# Nanobody design against a Pseudomonadota polyketide cyclase

The surface that the nanobody covers on this polyketide cyclase from Pseudomonadota spans strands rich in aromatic residues, a helix with charged and polar side chains, and a stretch near the C-terminus. All structures and binding effects here are computed, not measured.

Target sequence: MPAHVAFAAMLIRRPVAEVFAAFTDPAITARFWFSDGSAALREPGQRAHWRWSWYGFESPVEVLEITPPTSLKLRWGAGDDAGIVSWRFTPRGDDAAFVEIEHAGFQGDADAVIRQLRDSTEGSAFVLAGAKAWLEQGVQLNLVPDRHPDAHVEVG

Starting nanobody: QVQLQESGGGLVQAGGSLRLSCAKSGRGSMTGVAGWFRQAPGKEREFVAAIELSQGLTNYADSVKGRFTILRDKGMNTAYLQMNSLEPEDTAVYYCAASDSKYVRIENYAFWGQGTQVTVSS

The two are predicted to dock like this:
Amino acid sequence: MPAHVAFAAMLIRRPVAEVFAAFTDPAITARFWFSDGSAALREPGQRAHWRWSWYGFESPVEVLEITPPTSLKLRWGAGDDAGIVSWRFTPRGDDAAFVEIEHAGFQGDADAVIRQLRDSTEGSAFVLAGAKAWLEQGVQLNLVPDRHPDAHVEVG
Amino acid sequence: QVQLQESGGGLVQAGGSLRLSCAKSGRGSMTGVAGWFRQAPGKEREFVAAIELSQGLTNYADSVKGRFTILRDKGMNTAYLQMNSLEPEDTAVYYCAASDSKYVRIENYAFWGQGTQVTVSS
Repeated sequence: MPAHVAFAAMLIRRPVAEVFAAFTDPAITARFWFSDGSAALREPGQRAHWRWSWYGFESPVEVLEITPPTSLKLRWGAGDDAGIVSWRFTPRGDDAAFVEIEHAGFQGDADAVIRQLRDSTEGSAFVLAGAKAWLEQGVQLNLVPDRHPDAHVEVG
Repeated sequence: QVQLQESGGGLVQAGGSLRLSCAKSGRGSMTGVAGWFRQAPGKEREFVAAIELSQGLTNYADSVKGRFTILRDKGMNTAYLQMNSLEPEDTAVYYCAASDSKYVRIENYAFWGQGTQVTVSS
């Protein structure tokens, strides 16, 4: 196992195509992850912009590889130090998908890498749990904005 | 102890570009959040841009969106502010700031540089 890869996984009890769409259609993804995304992800080379408006942060993303309904690979962030985030969606019968998220490309010294690994692993786990709640039960848990409630920007 | 050193300020004509650098001294890479602030004469210090260093997320003041870009180096020791399409209203002393906390309000940045002057002539 690579020493510098953040990893999270979750069985989501919905057909694989539905689970895949939840991570590529920003109208669905915004129910459990970011607040808004500029475009659906469909083809390699495509770019989008994601915002976490409660925290005042945003990031560009670029599709590197996409094979519906089984895999997605993105360049995360801007510049030469952008990370790579990969999804694999494995059907488990007709009614479930096992989702794996990997985040690689962390930079800096050992303490910085450890902090990035912990942050990305925690974030990916919350994203998967929120996706599971939304897709299976129609419940929006707000796990991402609720992780740091004291860090929300003021709404003007 | 963390010390921050800005560089790259200077005089530039309106419409021009300038890149500011903020280097961290001391042990370890930058972690948490790095940000840029500015203060024009007679005005309060105002937020310009920040980068959350774990995932590379950014935040920009409305007045600089589309013109300024905050970046970090691969070694995580330097944050940059690329300033394009500069206007005379961008004239200020620019300060680098940092916090070990991932999510920080302006009043909670723990470390500050001494500032670098940027002057944009019309």

Numbering runs sequentially along each chain, not by an antibody scheme. Target residues are labelled as such, and all others belong to the nanobody. Each mutant is made from, and compared with, the template: the best design up to that point.

## Mutant 1

S29H + L57V + R105W ranks far lower than the starting design. In the template, S29 in CDR1 hydrogen-bonds to target D109, L57 in CDR2 rests against target W52, F57 and W76, and R105 in CDR3 only grazes the surface. Valine may fit that aromatic patch poorly, but the mutant has no reliable pose to check.

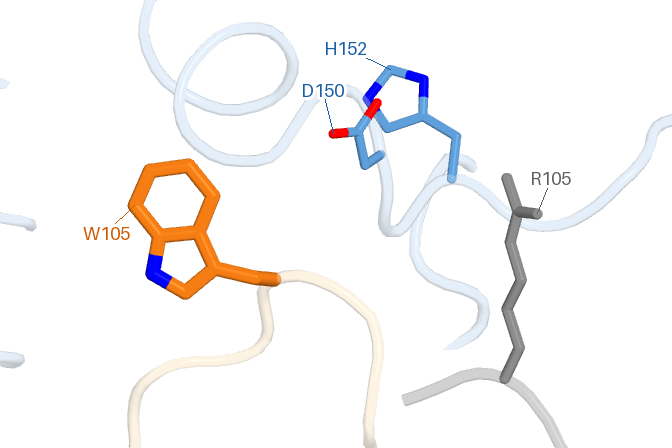
R105W near target D150 and H152, overlaid on the template's pose, with the old side chain gray, the new one orange and target residues blue. Each close-up shows one of several predicted models, with close polar atoms joined by dashes; the text goes by what most predictions agree on, which may be fewer bonds.

## Mutant 2

L53S + S54L + L57I is predicted to bind much more weakly. All lie in CDR2. L53 is peripheral, leucine at 54 cannot keep the serine's hydrogen bond to target D119, and isoleucine reshapes the side chain facing the aromatic patch. The pose is too uncertain to show which matters.

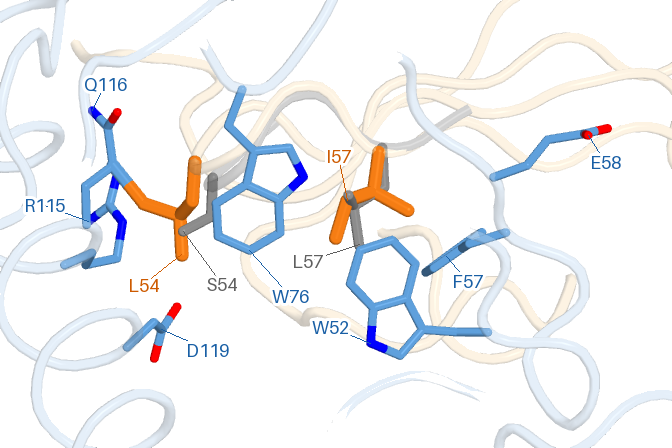
L57I and S54L with target W52, F57, W76 and D119.

## Mutant 3

For S54R + T58N, the predicted effect is strongly negative, and no trustworthy pose emerges. Arginine could pair with target D119, but it is long and would also lie near the positive target R115. T58 hydrogen-bonds to the backbone of target E58, a strand-like pairing that asparagine may support less well.

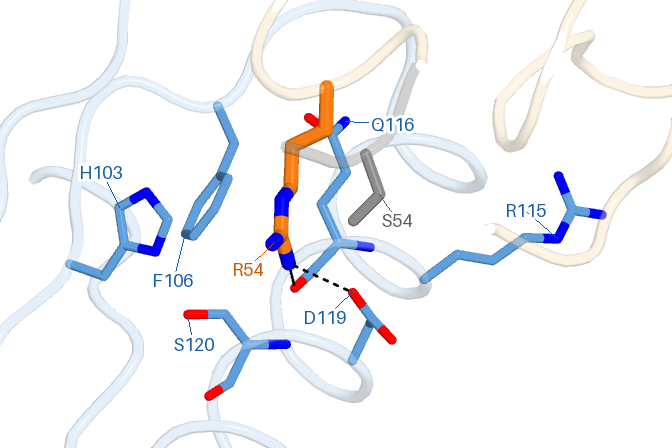
S54R among target R115, Q116 and D119.

## Mutant 4

G28Y + L53Y is predicted to be harmless but brings no gain. Like the residues they replace, the tyrosines only brush the target, 28 at D109 and 53 at Q116. These rim positions apparently have room for a ring but little for it to grip. The template stays.

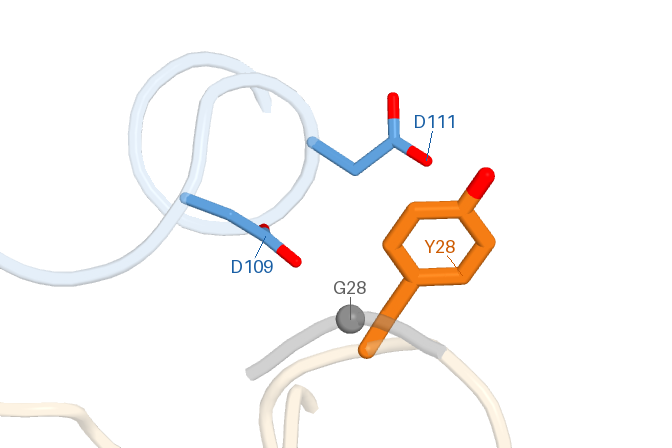
G28Y beside target D109 and D111.

## Mutant 5

S54L + K102P is predicted to bind more tightly and becomes the template. L54 trades the hydrogen bond to target D119 for packing along target R115, Q116 and D119. P102 in CDR3 drops the lysine's salt bridge to target D119 and makes no stable contact. T31 and Q55 gain hydrogen bonds to target R115 and W76, respectively.

Better packing or a stiffer CDR3 could explain the gain. S54L also appears in mutant 2, which points suspicion at the other edits there.

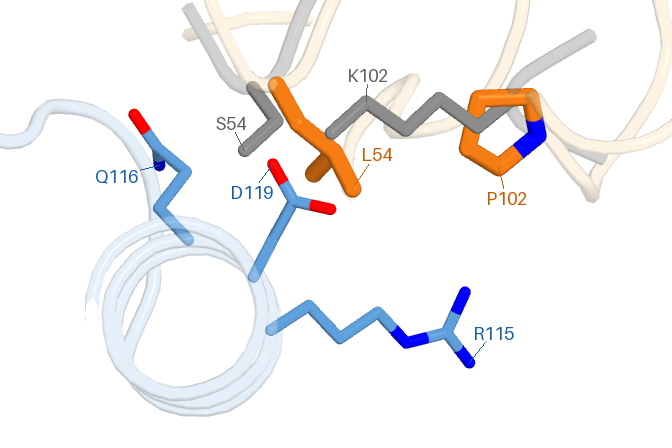
S54L and K102P with target R115, Q116 and D119.

## Mutant 6

L54A + L57K is predicted to be very harmful and gives no dependable pose. Alanine removes most of the side chain lying along the target helix. Lysine brings a charge to target W52, F57 and W76, where burying it is probably costly.

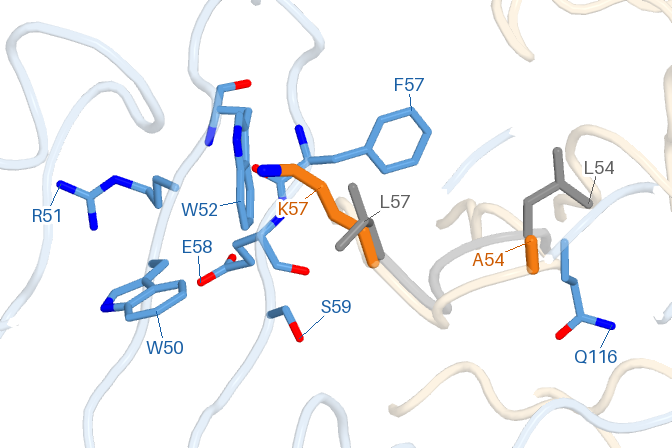
L57K and L54A overlaid on the template's pose, with target W52, F57 and Q116.

## Mutant 7

Q55N + R105H ranks far lower. In the template, Q55 in CDR2 hydrogen-bonds to target W76 and D119, and R105 forms a salt bridge with target E154. Asparagine may be too short to span its partners, and histidine is mostly uncharged, though the uncertain pose confirms neither idea.

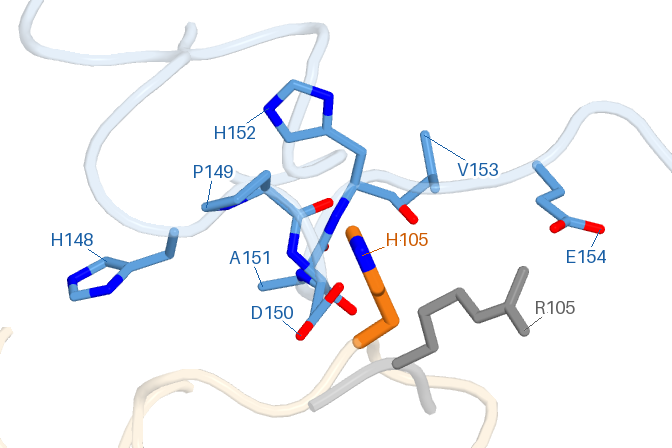
R105H overlaid on the template's pose, near target A151, H152 and E154.

## Mutant 8

T31N + L54N + Y103S is predicted to be helpful, and all of these edits carry forward. N31 in CDR1 keeps the hydrogen bond to target R115, while N54 still lies against target Q116 and D119, a polar setting that suits an amide. Position 103 gives up target D119 and H148 and touches target A151 instead.

P102 now meets target H148 and A151, and V104 reaches target F57. Removing the tyrosine may let CDR3 settle closer, though no edit is tested alone.

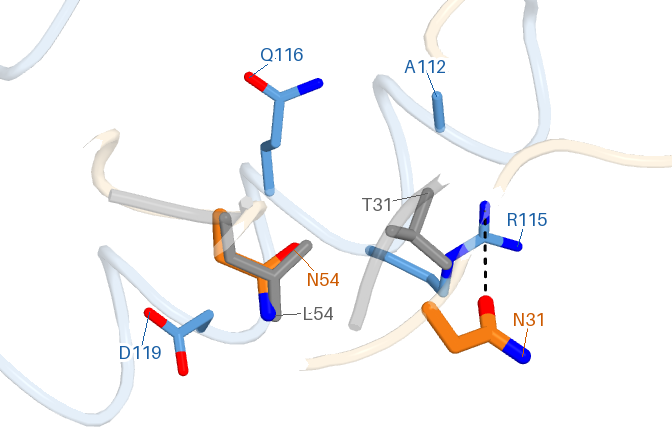
L54N and T31N with target A112, R115, Q116 and D119.

## Mutant 9

The predicted effect of G28I + L57T is strongly negative. I28 stays at the rim. T57 still touches target W52, F57 and E58, but V33 loses target F57 and Q55 loses its backbone hydrogen bond to target W76. Since position 28 accepts tyrosine in mutant 4, the smaller, more polar residue at 57 is the likelier cause.

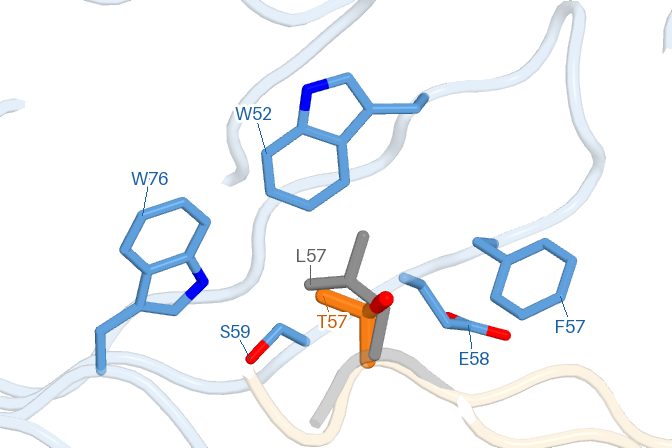
L57T against target W52, F57, E58, S59 and W76.

## Mutant 10

With Q55F + T58K + P102W, the nanobody is predicted to bind far more weakly. F55 lies against target W76, H103 and S120 but loses the glutamine's hydrogen bonds to target W76 and D119. K58 keeps the backbone pairing with target E58, and W102 reaches target W52, Y55 and H148. The new aromatic contacts apparently do not make up for the lost polar ones.

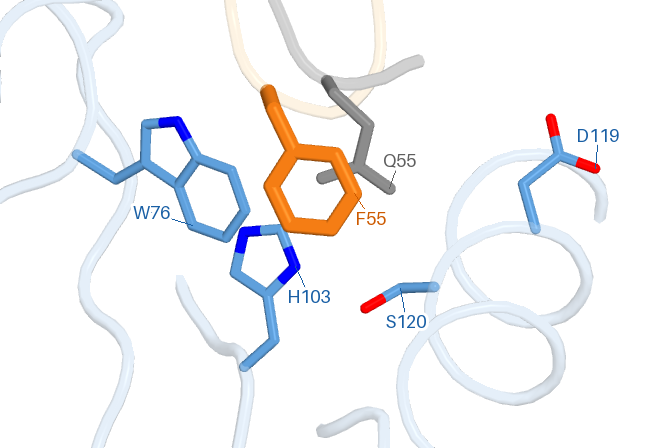
Q55F among target W76, H103, D119 and S120.

## Mutant 11

G28L + N54W + S103Y ranks far lower, without a credible pose. Position 28 is peripheral, and earlier templates accommodate Y103. That makes tryptophan the main suspect: it may be too large for the space N54 occupies beside target Q116 and D119.

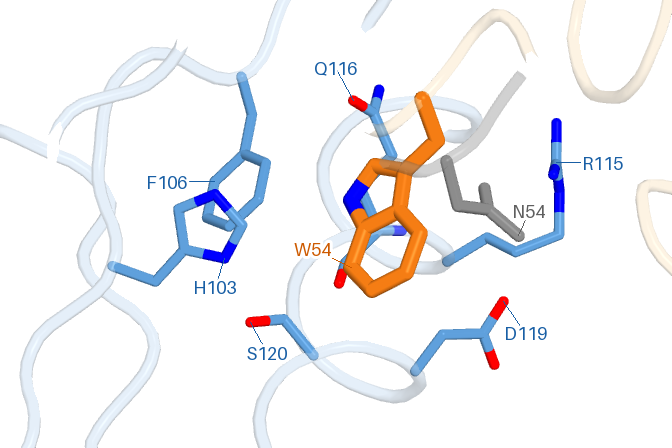
N54W with target R115, Q116, D119 and S120.

## Mutant 12

S103V + R105K is predicted to be harmful. V103 touches target A151 as serine does. K105 swaps a hydrogen bond to the backbone of target H152 for a salt bridge with target E154, and N108 loses its hydrogen bond to the backbone of target D150. An exposed salt bridge may be a poor exchange for those bonds.

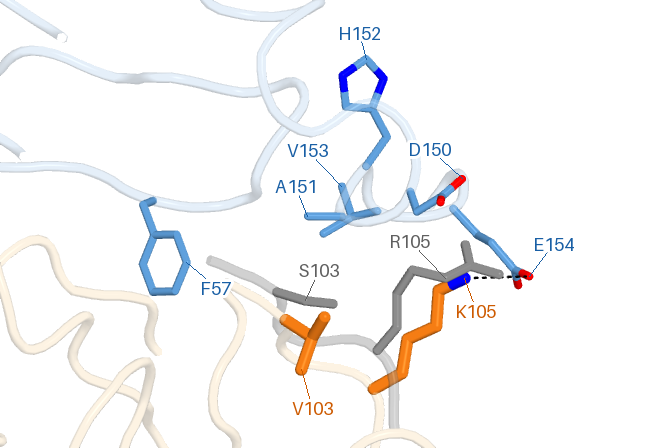
R105K and S103V near target D150, A151, H152 and E154.

## Mutant 13

N31E + R105L ranks about level with the template, which is retained. E31 replaces the hydrogen bond to target R115 with a salt bridge. L105 loses the bond to target H152 and only skims that segment. Either the effects cancel or both are small.

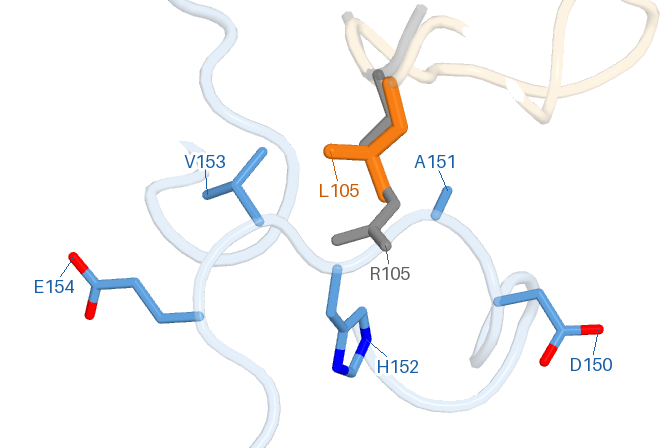
R105L along target D150 through E154.

## Mutant 14

S103L + N108S is predicted to bind more weakly. L103 extends beyond target A151 to target Y55, F57 and H148, but S108 in CDR3 lets go of the backbone of target D150. That bond also disappears in mutant 12, suggesting it is worth more than extra packing at 103.

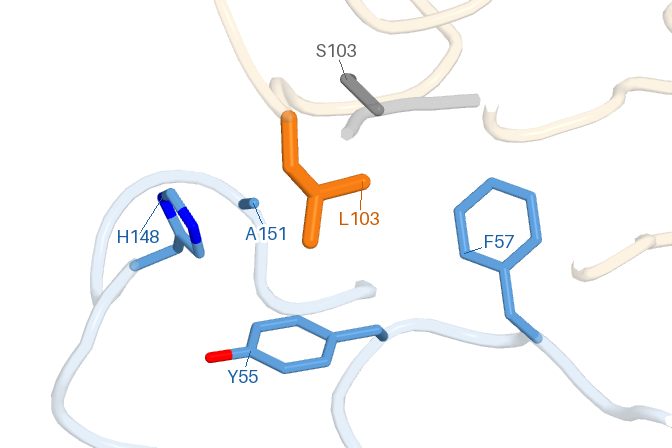
S103L with target Y55, F57, H148 and A151, the old nanobody overlaid on the new pose.

## Mutant 15

For E52L + E107S, the predicted effect is positive, and this mutant becomes the template. E52 in CDR2 lies against target F57 with its charge close to target D119, also negative. Leucine keeps the ring contact and removes that likely repulsion. Position 107 makes no lasting contact before or after, so E52L is the more plausible contributor, although both edits remove negative charge.

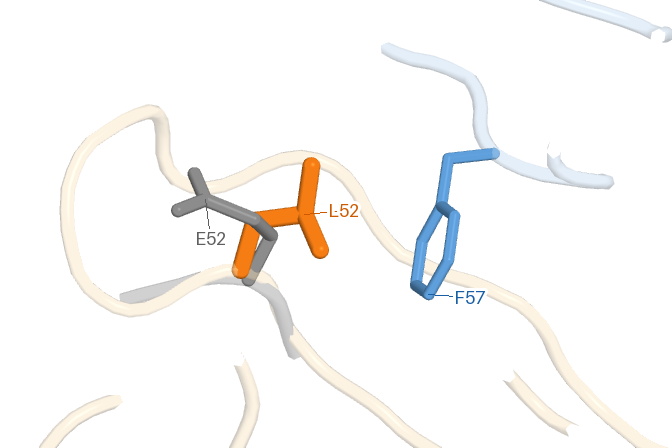
E52L against target F57.

## Mutant 16

N31W + P102D ranks lower. W31 touches target R115 as the asparagine does. D102 leaves target Y55, H148 and A151 to form salt bridges with target R115 and R118. The nanobody shifts, and V33 and A50 lose target F57, so the new charge pairs seem to come at the expense of hydrophobic packing.

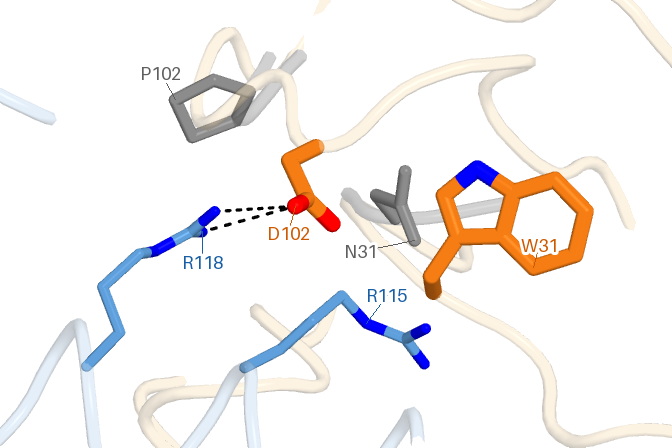
P102D and N31W with target R115 and R118, the old nanobody overlaid on the new pose.

## Mutant 17

L53Q + Q55R + S103W is predicted to be very harmful. Q53 loses the leucine's faint contact. R55 forms a salt bridge with target D119 but loses the backbone hydrogen bond to target W76, while W103 moves from target A151 to target D119 and H148. The pose changes, perhaps because both larger side chains crowd target D119.

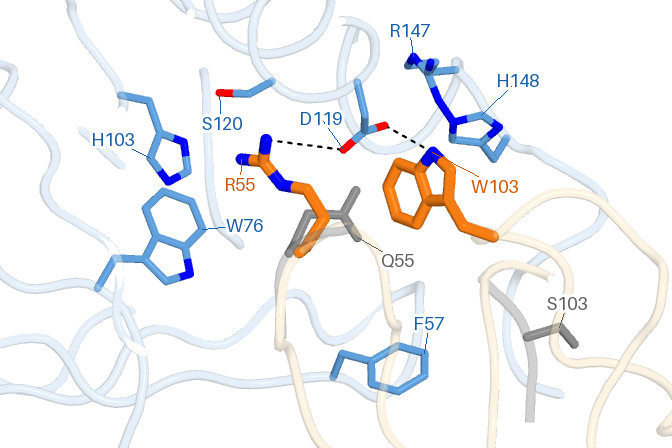
Q55R and S103W with target W76, D119 and H148.

## The final design

Mutant 15 is the best design overall. It differs from the start by T31N + E52L + S54N + K102P + Y103S + E107S, ranks far higher, and has a confidently predicted interface.

Final sequence: QVQLQESGGGLVQAGGSLRLSCAKSGRGSMNGVAGWFRQAPGKEREFVAAILLNQGLTNYADSVKGRFTILRDKGMNTAYLQMNSLEPEDTAVYYCAASDSPSVRISNYAFWGQGTQVTVSS

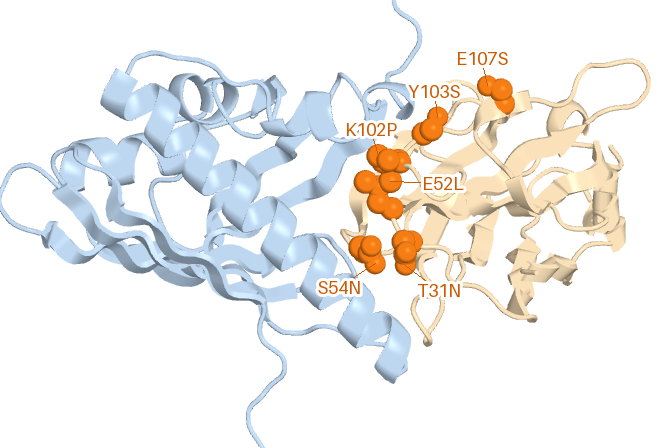
The final complex, with the target pale blue, the nanobody pale orange and side chains that differ from the start as orange spheres.

## What this target wants

The predictions favor hydrophobic cover for target F57, supplied by V33, A50, L52, L57 and V104. L57 also reaches target W52 and W76, and every mutant replacing it ranks far lower, though each carries other edits. Beside it, T58 and N59 hydrogen-bond to the backbone of target E58 and G56.

Along the helix bearing target R115, Q116 and D119, the models favor a medium-sized neutral residue at 54, asparagine or leucine, and glutamine at 55 to link target W76 and D119. The framework contributes too: R72 pairs with target D81, and N77 hydrogen-bonds to target D109 and R115. In CDR3, the favored arrangement is proline at 102, serine at 103 and N108 bonded to the backbone of target D150.

The predictions argue against an acid at 52, very large residues at 54, replacing Q55 or L57, and gaining a salt bridge at the cost of existing packing or backbone hydrogen bonds.